Scientist: The target is an ATP-binding protein with this sequence: MKFRSILAGATALALLATSAFATDYLGGAVKSTDIGGKMVLTDANGMTLYTFDKDTNGDGKSVCNDDCAAKWPPLAADAGAAAEGDFTLVTRDDGSTMWAYKGWPLYYWYEDTAPGDISGDGVGGVWHLAIE

The starting binder is a nanobody with this sequence: EVQVVESGGGLVQPGGSLRLSCAASGFSSDIRLVAFGWYRQAPGNQHERVAIIAKMGWTSYPDSVKGRFTISRDNAKNTGYLQMNSLKSEDTAVYYCATLFFTDDDDDIYYWGQGTQVTVSS

Computed backbone of the complex, before any changes:
């Protein structure tokens, strides 16, 4: 027999009233959202941001370029953006600018498709949710 | 069998424009098309990446072409495009499309086209 009656309880988690406390940074370009008891940084649309252990904290550089960046696209900073609070700017190898939080460059994960997705957490053992 | 087919090369005068196309086909569901890249190689030189576009729309260009070249993609057709404007004689090269795929094991696989000649001369 199929266990169709079992799925009702677990699937309701997708409808939880998450993100009760969203804090805006950079004029709303970055938000902090409660996901599973952690304050996770997202972009303006709620797409999860990640950090990369192979970056060097605070050196103003990103080591995730080219094919790495195709998987983990950078959180782009607008032309003329200025550092604000814990958010600083990183000049990438191609001359473009991305945001960093507390010295850690911020990235997306290409397989996340909807706000609140966190499927990039733990990839390769070196990618992590960007936690406030 | 993955196939990558470029088209759109040719002879053009300085200041002119060309649009290259790169169609990817023949891949199974166990690999995922992630990015289109355009590379060029002039005689006697190593190849140079001139554009990359990711599935989510992120793009990157080196300074040599920034502002003149624009990469785009049509995900429904698995086709990438390179619009080349304000062409210069130093843009003369064979242009190759490279398609980046990931497997379920997160391994990178590249498939390259055969190349299309772009010649910029008066």
């Amino acid at each position: 027999m199929k266990f169709r009656s079992i799925l009702a309880g677990a699937t309701a988690l997708a409808l939880l009233a998450t993100s009760a406390f969203a804090t805006d940074y950079l004029g709303g370009a970055v938000k902090s959202t409660d996901i599973g008891g952690k304050m996770v940084l997202t972009d303006a649309n709620g797409m999860t941001l990640y950090t990369f252990d192979k970056d060097t904290n605070g050196d103003g550089k990103s080591v995730c370029n080219d094919d790495c960046a195709a998987k983990w696209p950078p959180l782009a900073a607008d032309a003329g953006a200025a550092a604000e609070g814990d958010f600083t700017l990183v000049t990438r190898d191609d001359g473009s600018t991305m945001w960093a939080y507390k010295g850690w460059p911020l990235y997306y994960w290409y397989e996340d498709t909807a706000p609140g997705d966190i499927s990039g957490d733990g990839v390769g053992g070196v990618w992590h949710l960007a936690i406030e | 069998e993955v196939q990558v087919v470029e088209s759109g090369g040719g002879l053009v005068q300085p200041g002119g424009s060309l649009r290259l196309s790169c169609a990817a086909s023949g891949f199974s569901s166990d690999i995922r098309l992630v990015a289109f890249g355009w590379y060029r190689q002039a005689p006697g030189n190593q190849h140079e990446r001139v554009a990359i576009i990711a599935k989510m729309g992120w793009t990157s260009y080196p300074d040599s072409v920034k502002g003149r070249f624009t990469i785009s993609r049509d995900n429904a057709k698995n086709t990438g495009y390179l619009q080349m404007n304000s062409l210069k004689s130093e843009d003369t090269a064979v242009y190759y499309c490279a398609t980046l795929f990931f497997t379920d094991d997160d391994d990178d696989i590249y498939y390259w086209g055969q190349g299309t000649q772009v010649t910029v001369s008066s």

Where do they meet?

Colleague: The site spans the target's helical Asp67, Ala69, Ala70 and Lys71 and loop residues including Asp66, Pro73, Pro74, Asp94, Tyr110 and Glu111. Numbering runs sequentially along each chain, without an antibody scheme. All structures and binding outcomes here are computational estimates, and none has been measured.

Scientist: Is the binder improved by Asp106 to Asn, in CDR3?

Colleague: It appears so in the predictions, making this variant the current lead. Asp106 only grazes target Val123, while Asn grazes both Val123 and Gly124. Such faint contacts explain little, though shedding a negative charge may suit this acidic site.

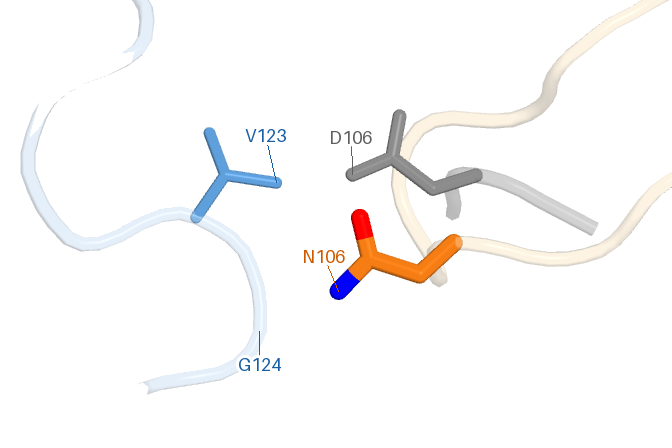
Asp106 to Asn, with the old side chain gray, the new one orange, and target Val123 and Gly124 blue. These views use one predicted model apiece and draw its polar contacts as dashes; only those that persist from model to model count as bonds in the text.

Scientist: Should Arg32 to His, in CDR1, bind worse than the current lead?

Colleague: Yes, it is predicted to be far worse. Arg32 hydrogen-bonds to target Tyr110 and forms a salt bridge with target Glu111. The variant cannot be placed reliably, but a shorter, mostly neutral histidine would probably lose that bridge.

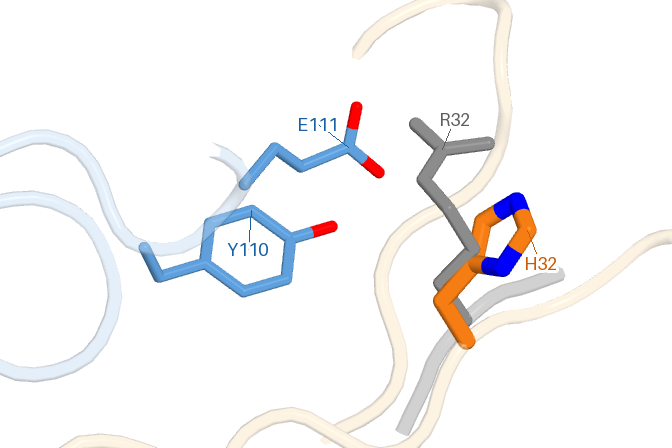
Arg32 to His beside target Tyr110 and Glu111.

Scientist: After Phe102 to Tyr, in CDR3, does the binder attach better?

Colleague: No, it is expected to attach less well. Phe102 rests against target Lys71, Trp109 and Tyr110. An added hydroxyl may be awkward to bury there, although the variant's position is too uncertain to tell.

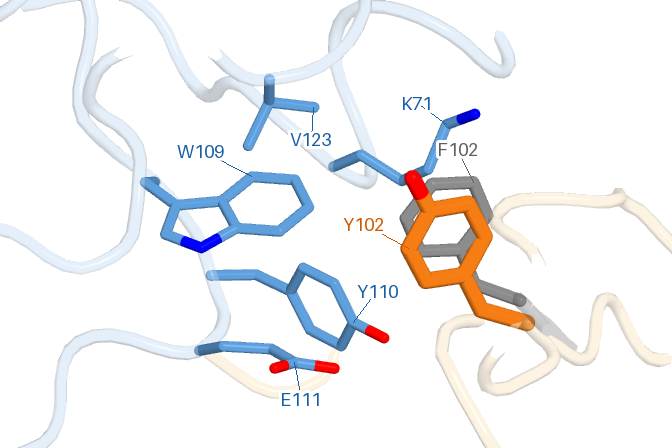
Phe102 to Tyr near target Lys71, Trp109 and Tyr110.

Scientist: Does Trp58 to Val, in CDR2, enhance binding?

Colleague: No, predicted binding falls sharply. Tryptophan spreads across target Ala69, Ala70, Pro73 and Pro74. No dependable arrangement emerges for valine, which is presumably too small to cover this nonpolar patch.

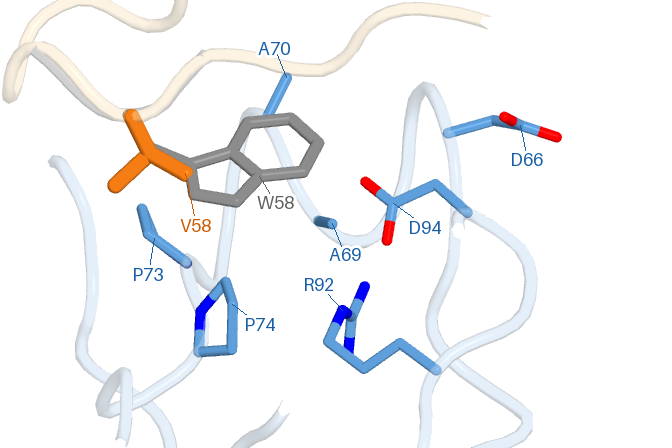
Trp58 to Val, overlaid on the earlier pose, with target Ala69, Ala70, Pro73 and Pro74.

Scientist: How does Ala35 to Phe, in CDR1, look for binding?

Colleague: Very poor; computed binding deteriorates greatly. Ala35 just reaches target Ala70. The new contacts are uncertain, but a light touch need not mean there is room for a ring.

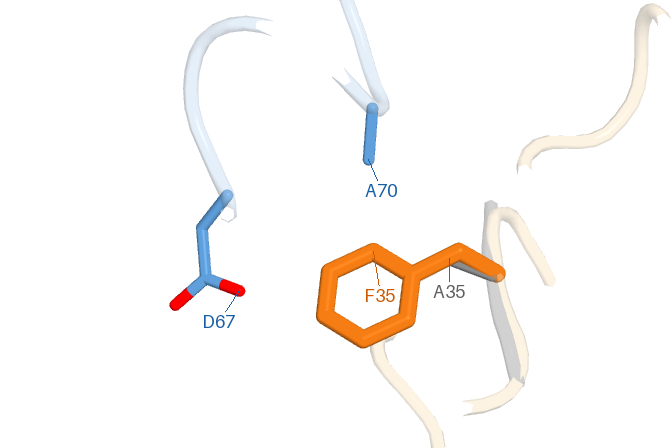
Ala35 to Phe, overlaid on the earlier pose, with target Asp67 and Ala70.

Scientist: Is the binder improved by Trp58 to Phe?

Colleague: It appears not; modelled binding worsens severely, with no trustworthy placement. Being aromatic seems insufficient on the target's alanine and proline patch, where tryptophan offers a broader double ring.

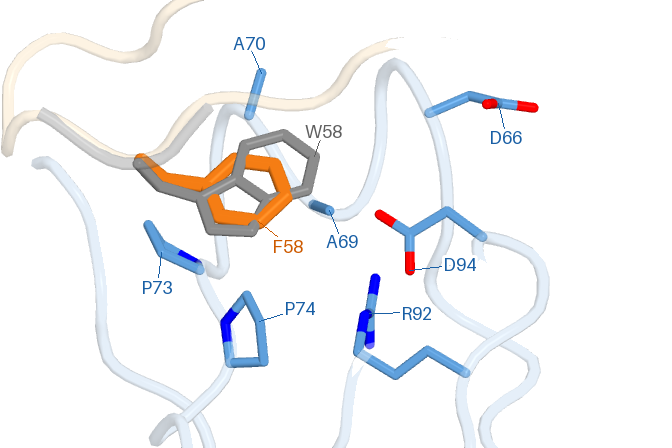
Trp58 to Phe with target Ala69, Ala70, Pro73 and Pro74.

Scientist: Should Trp58 to Asn bind worse than the current lead?

Colleague: Yes, far worse by prediction. Its contacts are unresolved, but a small polar amide is unlikely to replace tryptophan's broad cover of that patch.

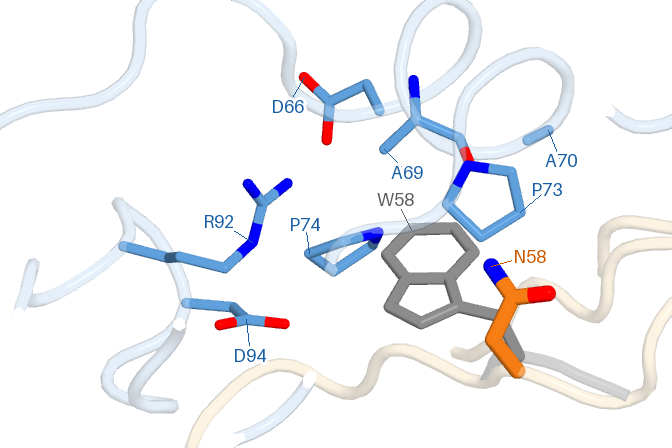
Trp58 to Asn, overlaid on the earlier pose, with target Ala69, Ala70, Pro73 and Pro74.

Scientist: After Ala54 to Leu, in CDR2, does the binder attach better?

Colleague: No, it is predicted to attach much less well. The alanine methyl already sits against target Ala70, so leucine may crowd the helix, though there is no reliable structure to confirm that.

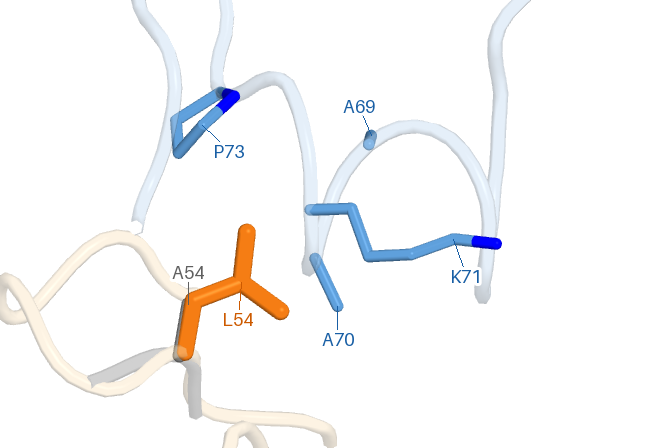
Ala54 to Leu, overlaid on the earlier pose, near target Ala70.

Scientist: Does Met56 to Leu, in CDR2, enhance binding?

Colleague: Yes, it enhances predicted binding and joins Asn106 in the current lead. Methionine lies against target Tyr108 and Tyr110, whereas leucine keeps only Tyr110. The contacts do not explain the gain; perhaps a less flexible side chain costs less to immobilize.

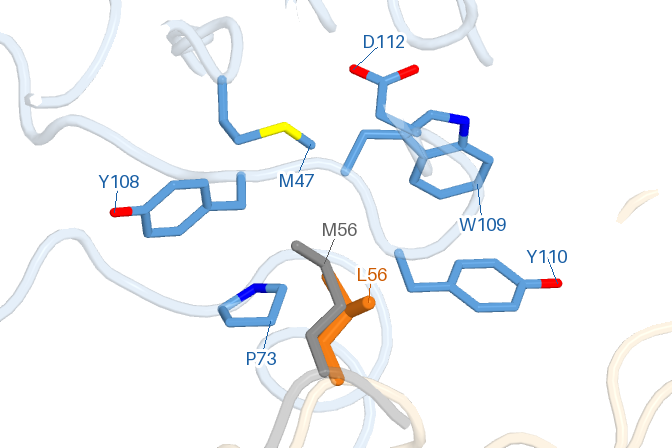
Met56 to Leu near target Tyr108 and Tyr110.

Scientist: How does the binder's own Tyr110 to Lys, in CDR3, look?

Colleague: Promising: computed binding improves, and the edit is kept. The tyrosine touches and hydrogen-bonds to target Asp67, while lysine forms a salt bridge with it. A complementary charge probably suits that carboxylate better.

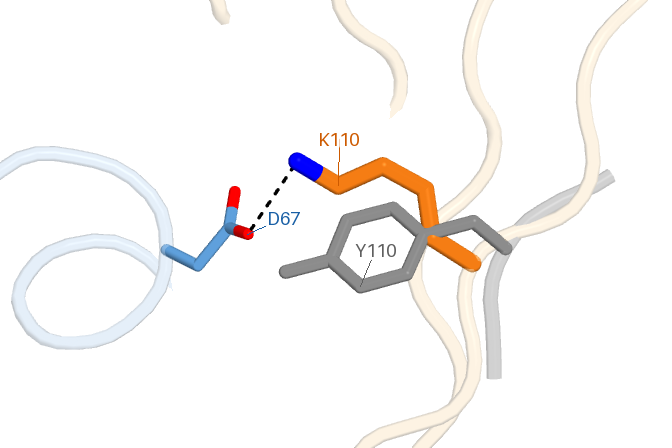
Binder Tyr110 to Lys beside target Asp67.

Scientist: Is the binder improved by Ser60 to Gly, in CDR2?

Colleague: It appears not; predicted binding is far worse. Serine hydrogen-bonds to target Asp94, which glycine hardly reaches. Binder Arg49 gains contact with target Asp66 and a salt bridge to target Asp67, apparently without making up the loss.

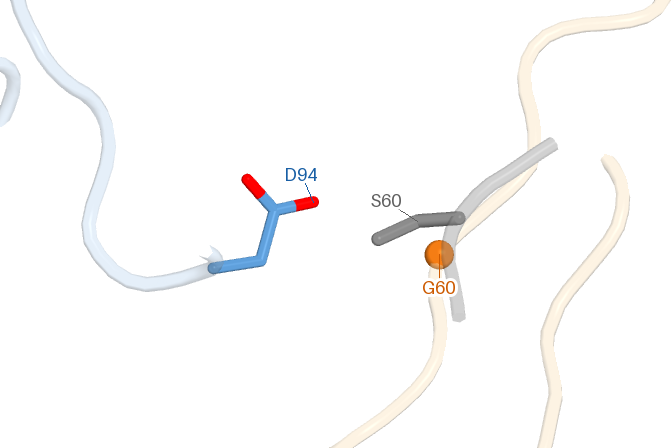
Ser60 to Gly beside target Asp94.

Scientist: Should Arg32 to Leu bind worse than the current lead?

Colleague: Yes, it is expected to be much worse. Leucine leans on target Tyr110 and Glu111 but makes neither arginine's hydrogen bond nor its salt bridge. Together with the histidine variant, this suggests the position needs a long, positive side chain.

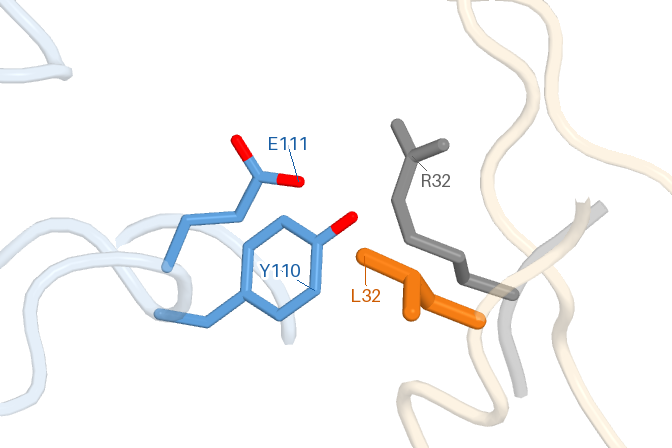
Arg32 to Leu beside target Tyr110 and Glu111.

Scientist: After Leu56 to Tyr, does the binder attach better?

Colleague: No, about as before in the predictions, so leucine stays. Its packing against target Tyr110 gives way to glancing contacts with Tyr110 and Thr113, suggesting that close packing here is dispensable.

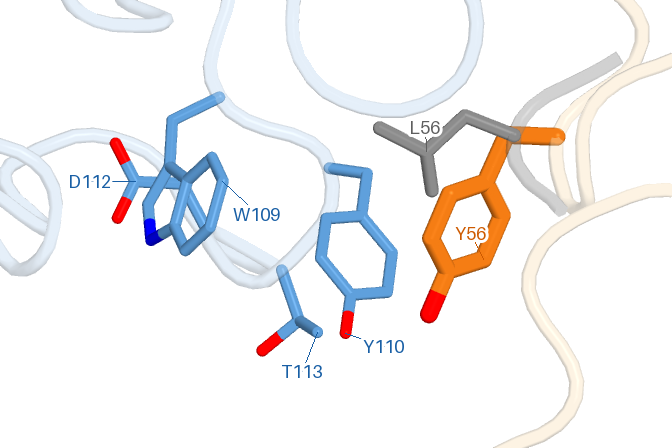
Leu56 to Tyr near target Tyr110 and Thr113.

Scientist: Does Ala54 to Gly enhance binding?

Colleague: Yes, it greatly enhances predicted binding, and this variant becomes the current lead. Contact with target Ala70 becomes faint, binder Arg49 gains packing against target Asp66, and binder Arg32 loses its hydrogen bond to target Tyr110. Since leucine fares so badly here, removing bulk may let CDR2 settle more comfortably against the helix.

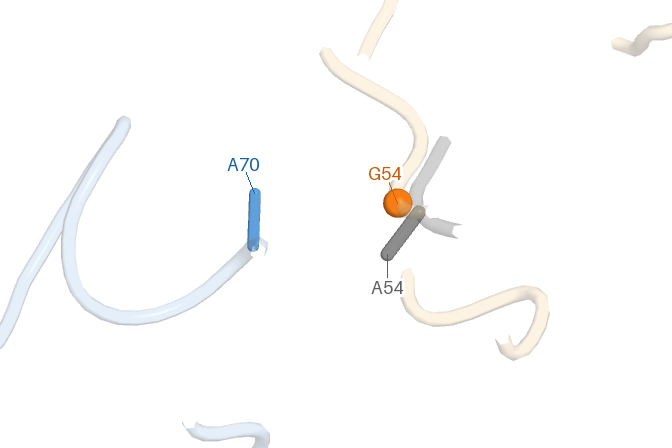
Ala54 to Gly beside target Ala70.

Scientist: How does Trp58 to Tyr look for binding?

Colleague: Poor; modelled binding deteriorates. Tyrosine keeps target Ala69, Pro73 and Pro74 and adds a hydrogen bond to Arg92, but loses the Asp66 and Ala70 contacts that tryptophan makes in the current lead. Although binder Ile52 picks up target Ala70, tryptophan's breadth again seems to matter.

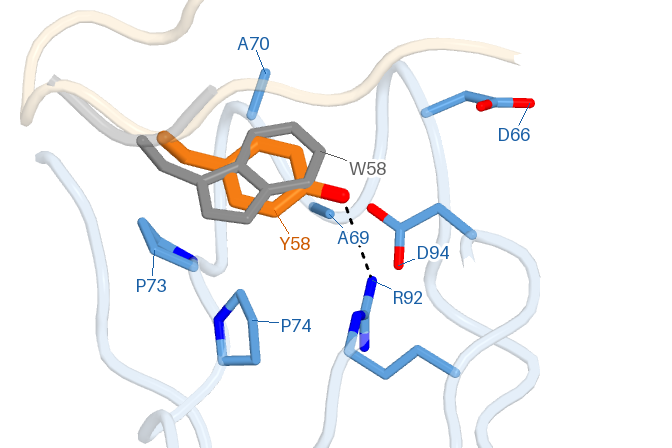
Trp58 to Tyr with target Asp66, Ala69, Ala70, Pro73, Pro74 and Arg92.

Scientist: Is the binder improved by Ile52 to His, in CDR2?

Colleague: It appears not; computed binding worsens greatly. Packing against target Asp66 is exchanged for a hydrogen bond to target Asp67. The new bond probably cannot repay the loss of isoleucine's fit.

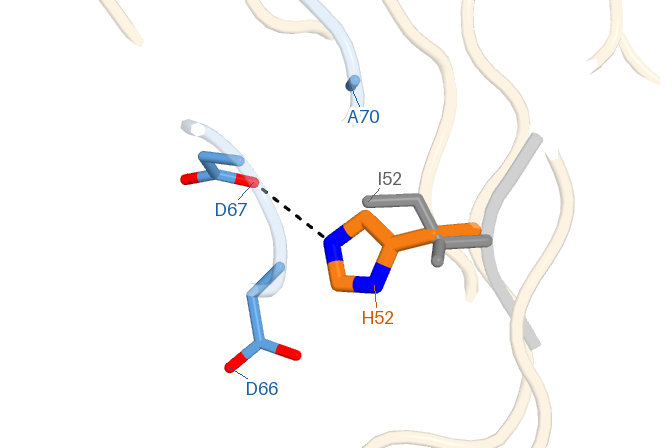
Ile52 to His near target Asp66, Asp67 and Ala70.

Scientist: Should Ala35 to Tyr bind worse than the current lead?

Colleague: Yes, it is predicted to be far worse. Alanine merely brushes target Ala70, whereas tyrosine presses against Ala70 and Asp67 and hydrogen-bonds to the latter. Those added contacts do not explain the drop; as with phenylalanine, bulk may disturb the surrounding fit.

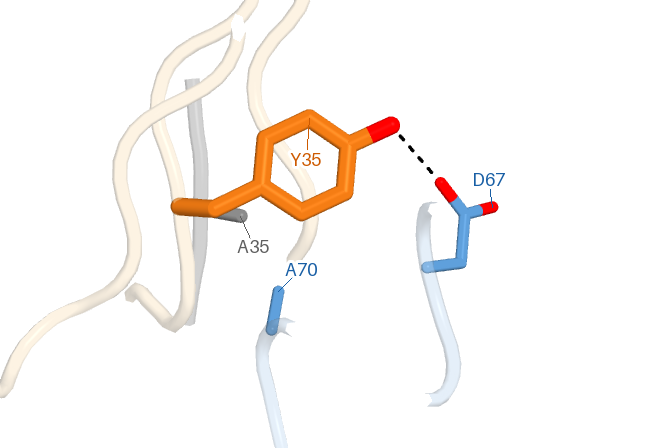
Ala35 to Tyr beside target Asp67 and Ala70.

Scientist: After Asp108 to Glu, in CDR3, does the binder attach better?

Colleague: No, it is expected to attach far less well. Both side chains form a salt bridge with target Lys71, but the longer glutamate also brings its charge close to target Asp67, probably causing repulsion.

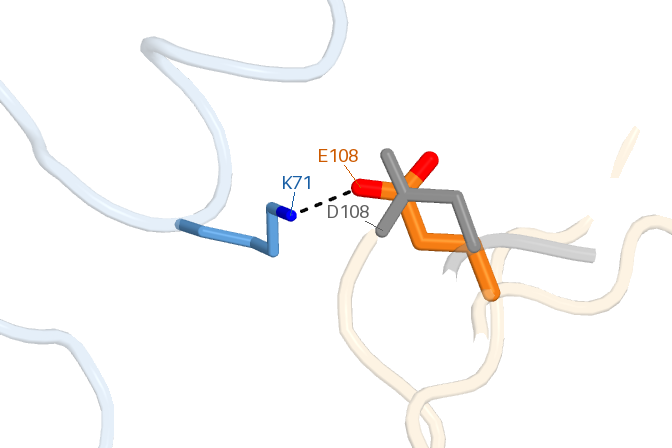
Asp108 to Glu beside target Lys71.

Scientist: Which design is best overall?

Colleague: The one carrying Asp106 to Asn, Met56 to Leu, Tyr110 to Lys and Ala54 to Gly, which is predicted to bind far better than the start. Its sequence is: EVQVVESGGGLVQPGGSLRLSCAASGFSSDIRLVAFGWYRQAPGNQHERVAIIGKLGWTSYPDSVKGRFTISRDNAKNTGYLQMNSLKSEDTAVYYCATLFFTDDNDDIKYWGQGTQVTVSS

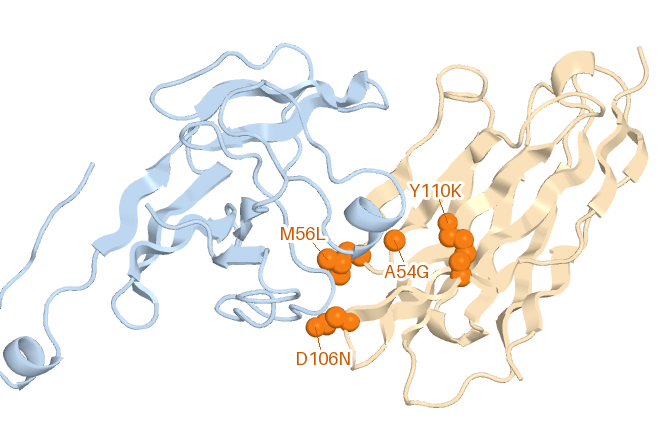
The final complex, with the target pale blue, the binder pale orange, and side chains that differ from the start as orange spheres.

Scientist: What does this target want from a binder?

Colleague: The predictions favor two aromatic anchors on the binder: Trp58 across the target's alanine and proline patch, and Phe102 against target Lys71, Trp109 and Tyr110. Around them, they favor well-placed polar partners: binder Arg32 for target Glu111, Lys110 for target Asp67, Ser60 for target Asp94, and the short Asp108 for target Lys71. Elsewhere on the binder, they prefer isoleucine at 52, glycine at 54, a small side chain at 35 and neutral asparagine at 106, while 56 accepts leucine or tyrosine.

They argue against bulk at 35 or 54, a smaller side chain at 58, a hydroxyl at 102, losing the polar pairings at 32 or 60, and negative charge near target Asp67. They also caution against trading established packing for a new hydrogen bond, as at binder positions 52 and 58.